# Nanobody substitutions at the surface of a lipoyl-binding domain

The surface covered by this nanobody was a largely nonpolar patch of strands and loops, bordered by acidic side chains, on a lipoyl-binding domain-containing protein from Ferroplasmaceae. All structures and binding effects described here were predicted by computation, and none was measured.

Target sequence: MPSIWNFEELGKAVVTQWYVKEGDSVKEGDPVCQIMAAKVTVEVPSPVTGTVKKIMAEMNQEISPGDPLMDVE

Starting nanobody: EVQLVESGGGVVQPGRSLRLSCAASGFTLSYYGMHWVRQAPGKGLEWIGNIWYALPANYNPSLKSLVTISRDDSTNTLYLQMNSLRAEDTAIYYCARDDTYTFMGSLEHASWGKGTLVTVSS

Residues are numbered sequentially along each chain, not by an antibody scheme. Initially, the binder's CDR1 lay near target E28 and P47, CDR2 covered target V42 and V44, and CDR3 followed the target loop from I63 to L69. Each variant was built on the best design so far and compared with it.

## Y53F

Y53F, in CDR2, made predicted binding stronger. The tyrosine had rested against target V44 and P45, while phenylalanine lay against V42 and P45. Dropping the hydroxyl may have suited these nonpolar neighbours, but contacts also shifted elsewhere: binder Y32 gained a hydrogen bond to target E28, and binder Y101 lost one to the backbone of target P45. The substitution was carried forward.

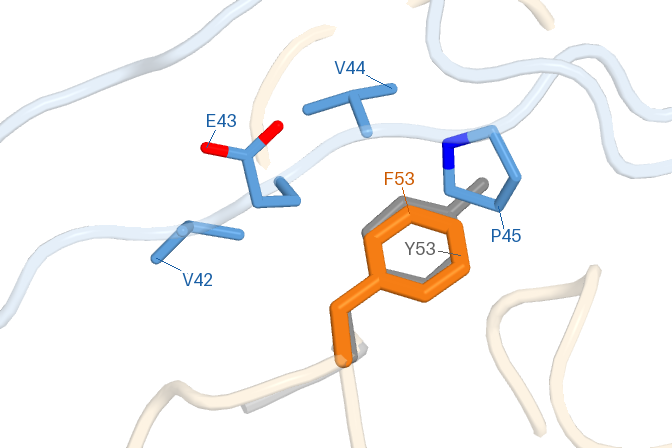
Y53F beside target V42, E43, V44 and P45, with the old side chain in gray, the new one in orange and target residues in blue. Each close-up shows one of several predicted models, with close polar atoms joined by dashes; the discussion ignores those that don't recur across predictions.

## Y101F/L107W

The CDR3 pair Y101F/L107W left predicted binding about the same. Binder F101 traded the tyrosine's contacts with target V48 and V72 for V32, V44, S46 and L69, keeping P47, M70 and the backbone hydrogen bond to L69. Binder W107 touched target M1, as leucine had. The substitutions could have been individually neutral or could have offset each other, and the pair was not kept.

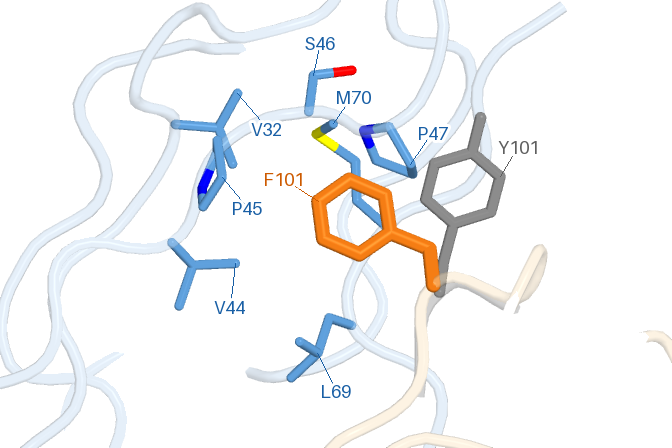
Y101F with target V32, V44, P47, L69 and M70.

## Y31T

With Y31T in CDR1, predicted binding was much weaker. The tyrosine had spanned target E28, G29 and P45, whereas threonine reached only P45. The neighbouring binder Y32 also lost its hydrogen bond to target E28. A short, branched side chain probably could not cover this loop surface as a broad ring did, and Y31 stayed.

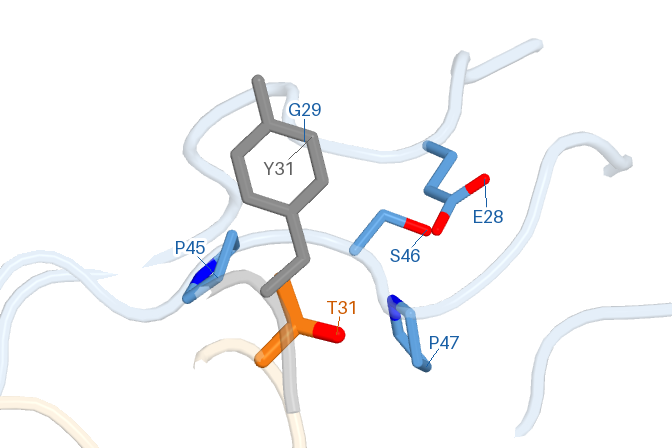
Y31T with target E28, G29, P45, S46 and P47.

## T28Y/Y101A

The T28Y/Y101A variant underperformed heavily in silico and was discarded. It could not be placed reliably on the target, so its contacts were unknown. Beforehand, binder T28 in CDR1 had only grazed target E28, while binder Y101 had lain against target P47, V48, M70 and V72. Removing that ring was a plausible cause, although the added bulk in CDR1 could also have contributed.

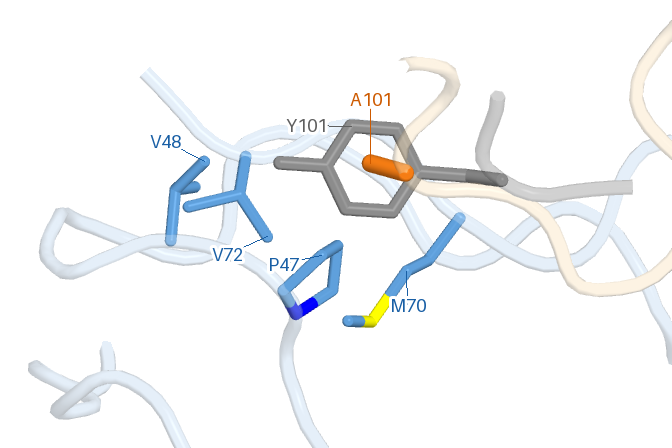
Y101A, laid onto the earlier design's pose, with target P47, V48, M70 and V72.

## Y32H/Y101F

Y32H/Y101F outperformed the best design so far in silico, and both substitutions were carried forward. In CDR1, H32 stayed against target P47 but gave up the tyrosine's hydrogen bonds to target E28 and the P47 backbone. Binder T28 now bonded to target E28 instead, and binder Y31 extended to target P47.

Binder F101 again settled among target V32, V44, S46, P47, L69 and M70, a mostly hydrophobic pocket that should suit a ring without a hydroxyl. The same substitution had brought no net gain alongside L107W, however, so neither change could be credited alone.

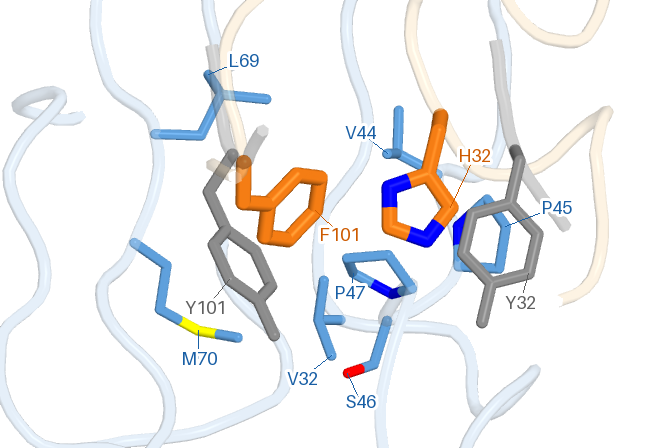
Y101F and Y32H with target V32, V44, P47, L69 and M70.

## L107Y

Predicted binding became weaker with L107Y. In the best design so far, this CDR3 leucine touched target I4, but tyrosine found no lasting partner. Binder F103 also lost target L69, and binder T28 lost its hydrogen bond. The larger, more polar side chain may have fitted poorly beside the target's N-terminus, so L107 was retained.

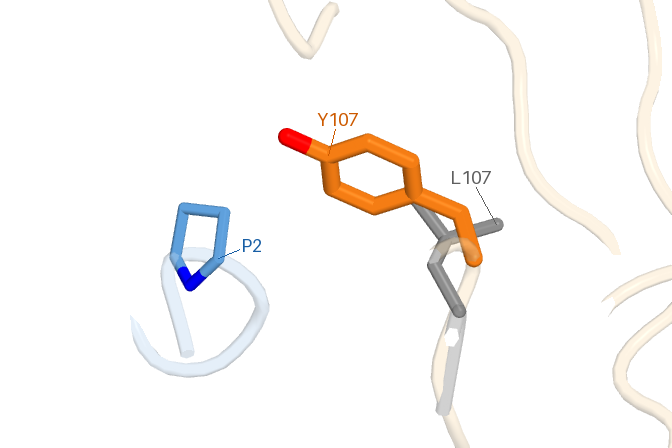
L107Y near target P2, with the old binder laid onto the new pose.

## F53K/F103Q

F53K/F103Q gave far weaker predicted binding and was dropped. No dependable bound arrangement emerged for it. Binder F53 had contacted target E43 and P45, and binder F103 in CDR3 had nestled among target A13, I35, I63, S64, P65 and L69, with its backbone hydrogen-bonded to G66 and D67. Flexible polar side chains were probably poor replacements for rings on these largely nonpolar surfaces, though their separate effects were unresolved.

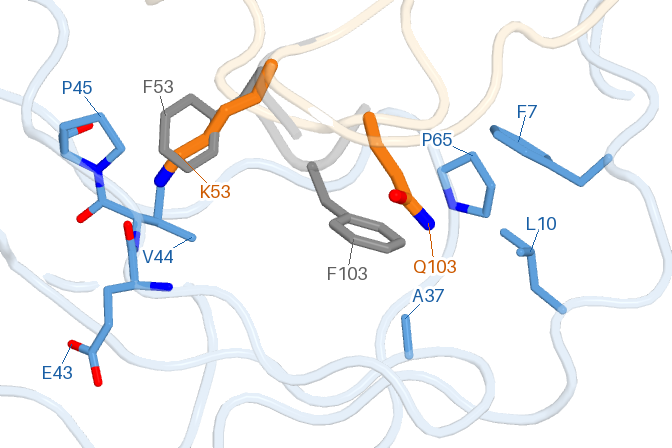
F103Q and F53K, laid onto the earlier design's pose, with target F7, L10, A37, E43, P45 and P65.

## Y59F

Y59F, in CDR2, made no appreciable difference to predicted binding. The tyrosine had merely brushed target N6, and phenylalanine made no persistent contact. The hydroxyl appeared to matter little at this edge of the interface, and the substitution was not adopted.

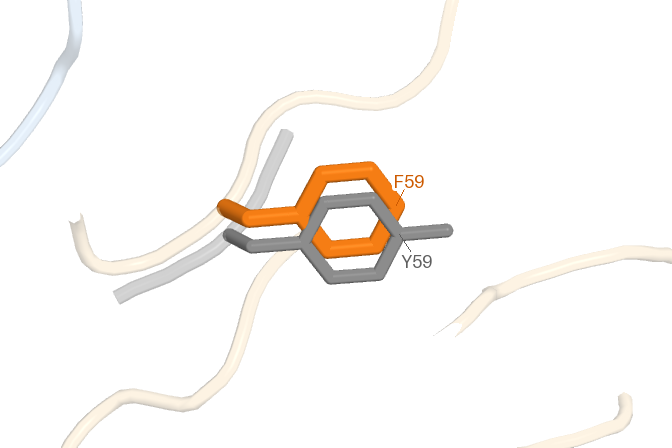
Y59F, with no target residue close enough to be drawn.

## N58W/G105F

Combining N58W in CDR2 with G105F in CDR3 made predicted binding much weaker. Binder W58 touched target L10, where asparagine had touched F7. Binder G105 had scarcely met target W5 and G66, whereas F105 reached target M1, W5 and F7 and formed a backbone hydrogen bond with G66.

These gains came with losses: binder W47 left target I4, and CDR1 lost the T28 hydrogen bond and Y31's contact with target P47. The added bulk may have displaced the binder, or CDR3 may have needed glycine's flexibility, but the contacts alone did not explain so large a drop. Neither substitution was kept.

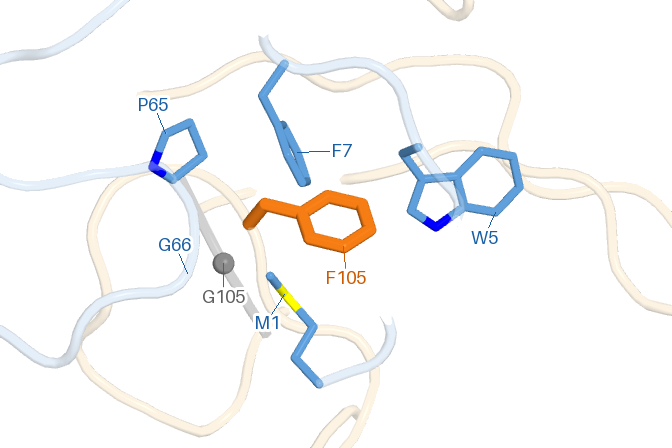
G105F with target M1, W5, F7, P65 and G66.

## Y31E/F103I

Y31E/F103I underperformed by a wide margin in silico and was set aside. Its position on the target was too uncertain to assign contacts. Glutamate replaced a ring that had covered target E28, G29, P45 and P47, and its charge might have been repelled by E28. Isoleucine kept binder position 103 hydrophobic but may have lacked the shape to fill the space around target A13, I63 and P65. Either change, or both, could have been responsible.

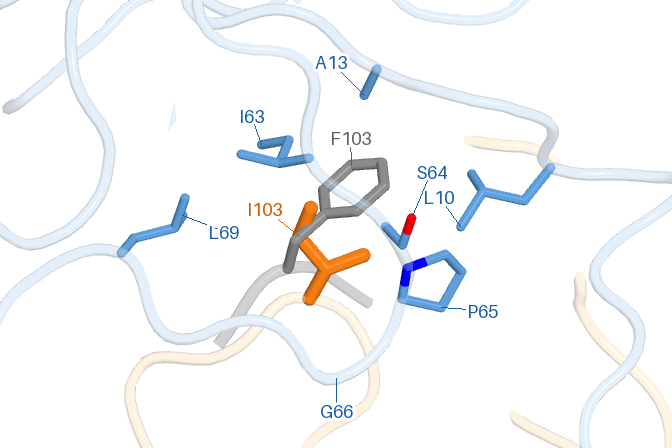
F103I with target L10, A13, I63, P65 and L69.

## T102L

The CDR3 variant T102L performed about as well in silico as the best design so far and was not adopted. Threonine had lain along target G66, D67 and P68, and leucine kept G66 and P68. Among other shifts, the hydrogen bond to target E28 passed from binder T28 to binder H32. The threonine hydroxyl at position 102 therefore seemed dispensable.

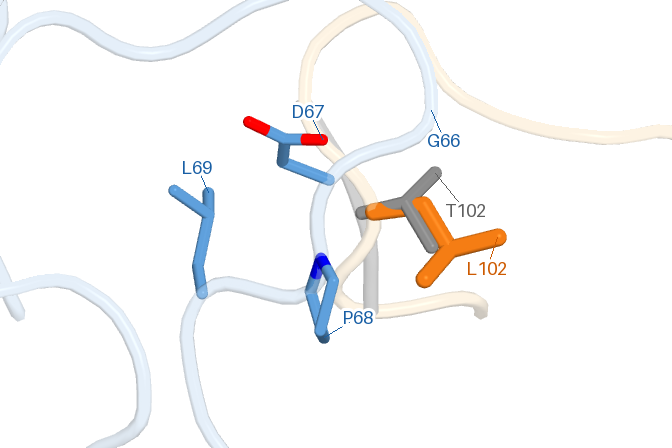
T102L with target G66, D67, P68 and L69.

## W52I/F101V

Predicted binding was far weaker for W52I/F101V. Binder W52 in CDR2 had bridged target V44 and L69, while isoleucine held no stable contact. Binder V101 kept target P47, L69 and M70 and the backbone hydrogen bond, but no longer reached V32, V44 or S46. Both replacements were hydrophobic, which suggested that size and shape also mattered at one or both sites. The aromatic residues stayed.

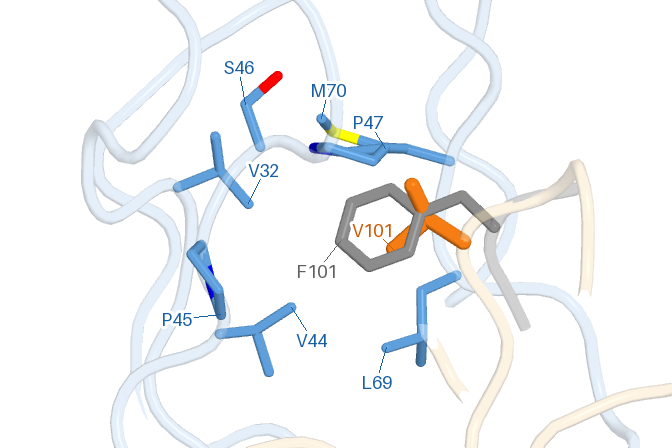
F101V with target V32, V44, S46, P47, L69 and M70.

## N50I/T102Y

N50I/T102Y underperformed in silico and was not kept. Binder position 50 in CDR2 remained marginal, exchanging a faint contact with target W5 for one with F7. Binder Y102 met target G66, D67 and P68, just as threonine had. Binder T28 lost its hydrogen bond and Y31 lost target P47, but similar losses had accompanied the neutral T102L, so the contacts offered no clear explanation.

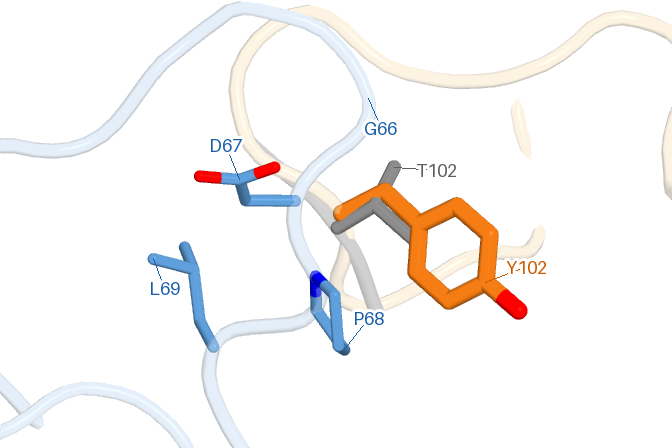
T102Y with target G66, D67, P68 and L69.

## W52A/L107V

The pair W52A/L107V greatly weakened predicted binding and was discarded. Alanine lost the tryptophan's hold on target V44 and L69. Valine only skimmed target M1, I4 and W5, where leucine had sat against I4. Together with W52I/F101V, this pointed to a need for a large side chain at binder position 52, although W52 was never changed alone.

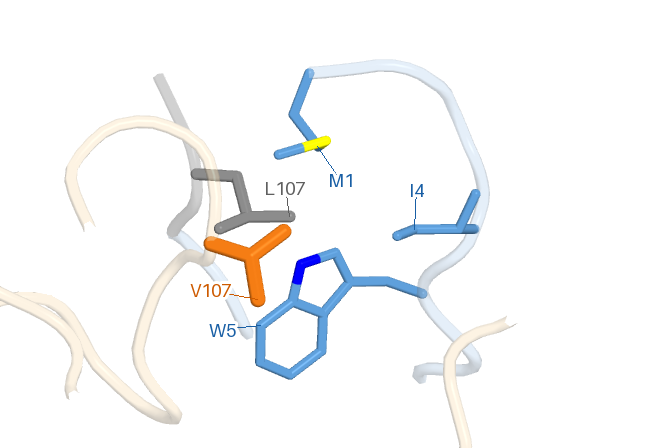
L107V with target M1, I4 and W5.

## H32R/F53Y

With H32R/F53Y, predicted binding was essentially unchanged. Arginine leaned on target P47 as histidine had, and binder Y53 kept target P45 while forming a hydrogen bond to the backbone of target E43. Restoring tyrosine carried no net cost here, so the earlier advantage of phenylalanine may have depended on its surroundings or been balanced by arginine. H32 and F53 remained.

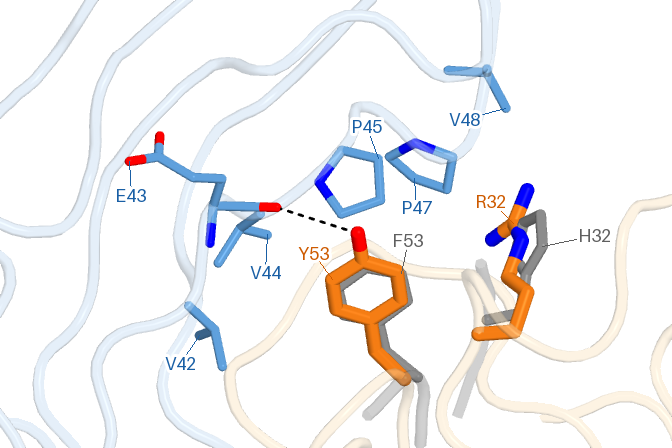
F53Y and H32R with target V42, E43, P45, P47 and V48.

## T102A

T102A led to weaker predicted binding. Alanine retained target G66 but lost D67 and P68, and a new salt bridge from binder K64 to target E9 did not make up the difference. Since leucine had been tolerated, this position seemed to need enough side chain to reach target P68. T102 was kept.

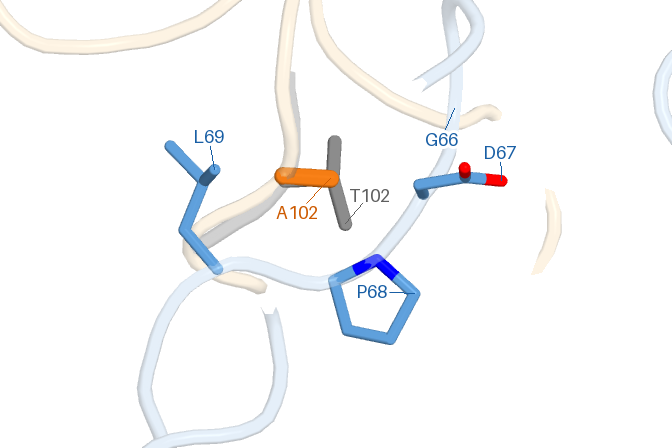
T102A with target G66, D67, P68 and L69.

## F53H

The F53H variant underperformed in silico. Histidine stayed on target P45 but lost E43, while binder L55 gained target V42 and binder M104 lost target F7. The smaller, more polar ring probably covered this strand less well than phenylalanine, which was retained.

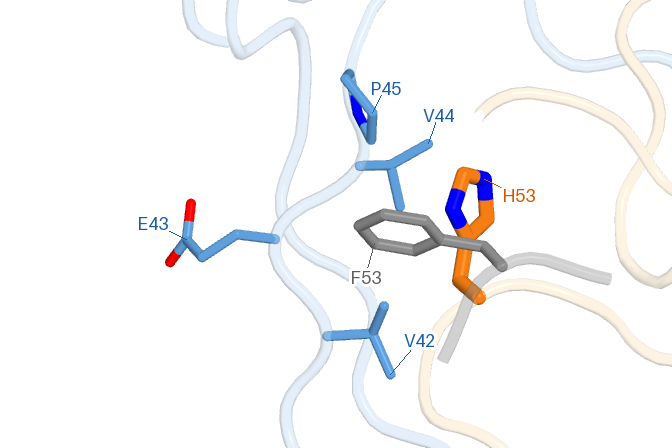
F53H with target V42, E43, V44 and P45.

## F101N

On its own, F101N made predicted binding much weaker, and it was not adopted. Asparagine preserved the backbone hydrogen bond to target L69 and the contact with M70, but lost the ring's packing against V32, V44, S46, P47 and L69. Backbone pairing was apparently insufficient when a small polar side chain left the hydrophobic pocket unfilled.

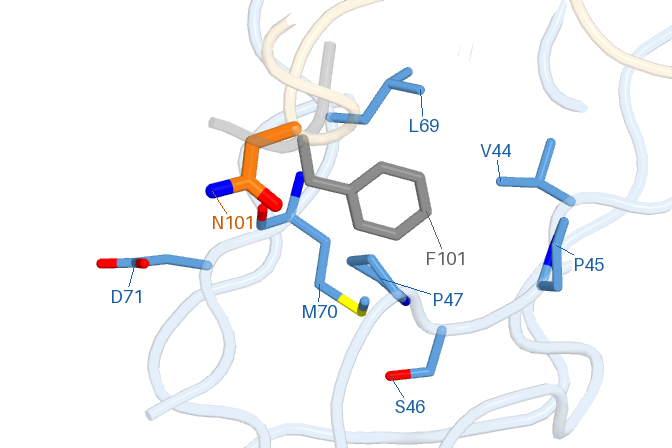
F101N with target V44, S46, P47, L69 and M70.

## Y32H/Y53F/Y101F

The best design overall carried Y32H/Y53F/Y101F. It far outperformed the starting nanobody in silico, and its interface was predicted with moderate confidence.

Final sequence: EVQLVESGGGVVQPGRSLRLSCAASGFTLSYHGMHWVRQAPGKGLEWIGNIWFALPANYNPSLKSLVTISRDDSTNTLYLQMNSLRAEDTAIYYCARDDTFTFMGSLEHASWGKGTLVTVSS

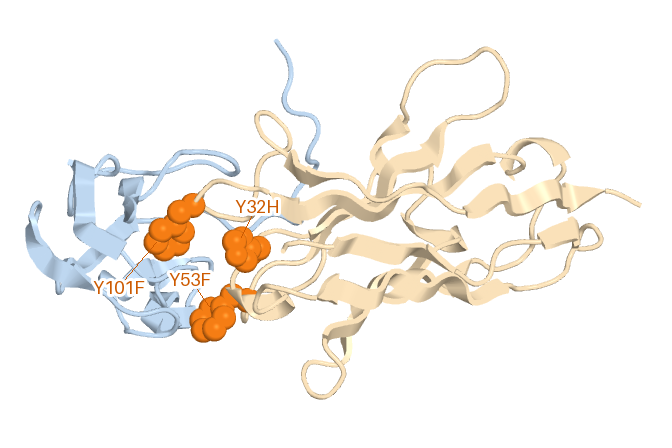
The final complex, with the target in pale blue, the binder in pale orange and the side chains of Y32H, Y53F and Y101F as orange spheres.

## What this target wants from a binder

The predictions favored aromatic side chains on the target's nonpolar surface, with CDR3 pairing backbone to backbone with target G66, D67 and L69. Single substitutions gave the clearest support for phenylalanine or tyrosine at binder position 101, beside target P47 and M70, and for a broad ring at binder position 31, across target E28, G29 and P45. Binder position 53 favored phenylalanine against target P45, with tyrosine tolerated alongside R32. Binder W52, on target V44 and L69, and binder F103, among target A13, I35 and I63, also appeared to carry the interface, though that evidence came only from paired substitutions.

Around this core, the predictions favored a medium-sized side chain such as threonine or leucine at binder position 102, and leucine at 107. Binder positions 32 and 59 seemed more permissive. The changes to avoid were shrinking the core rings, replacing them with small polar or charged side chains, and adding bulk at binder positions 58 and 105 together, where new contacts came with much weaker predicted binding.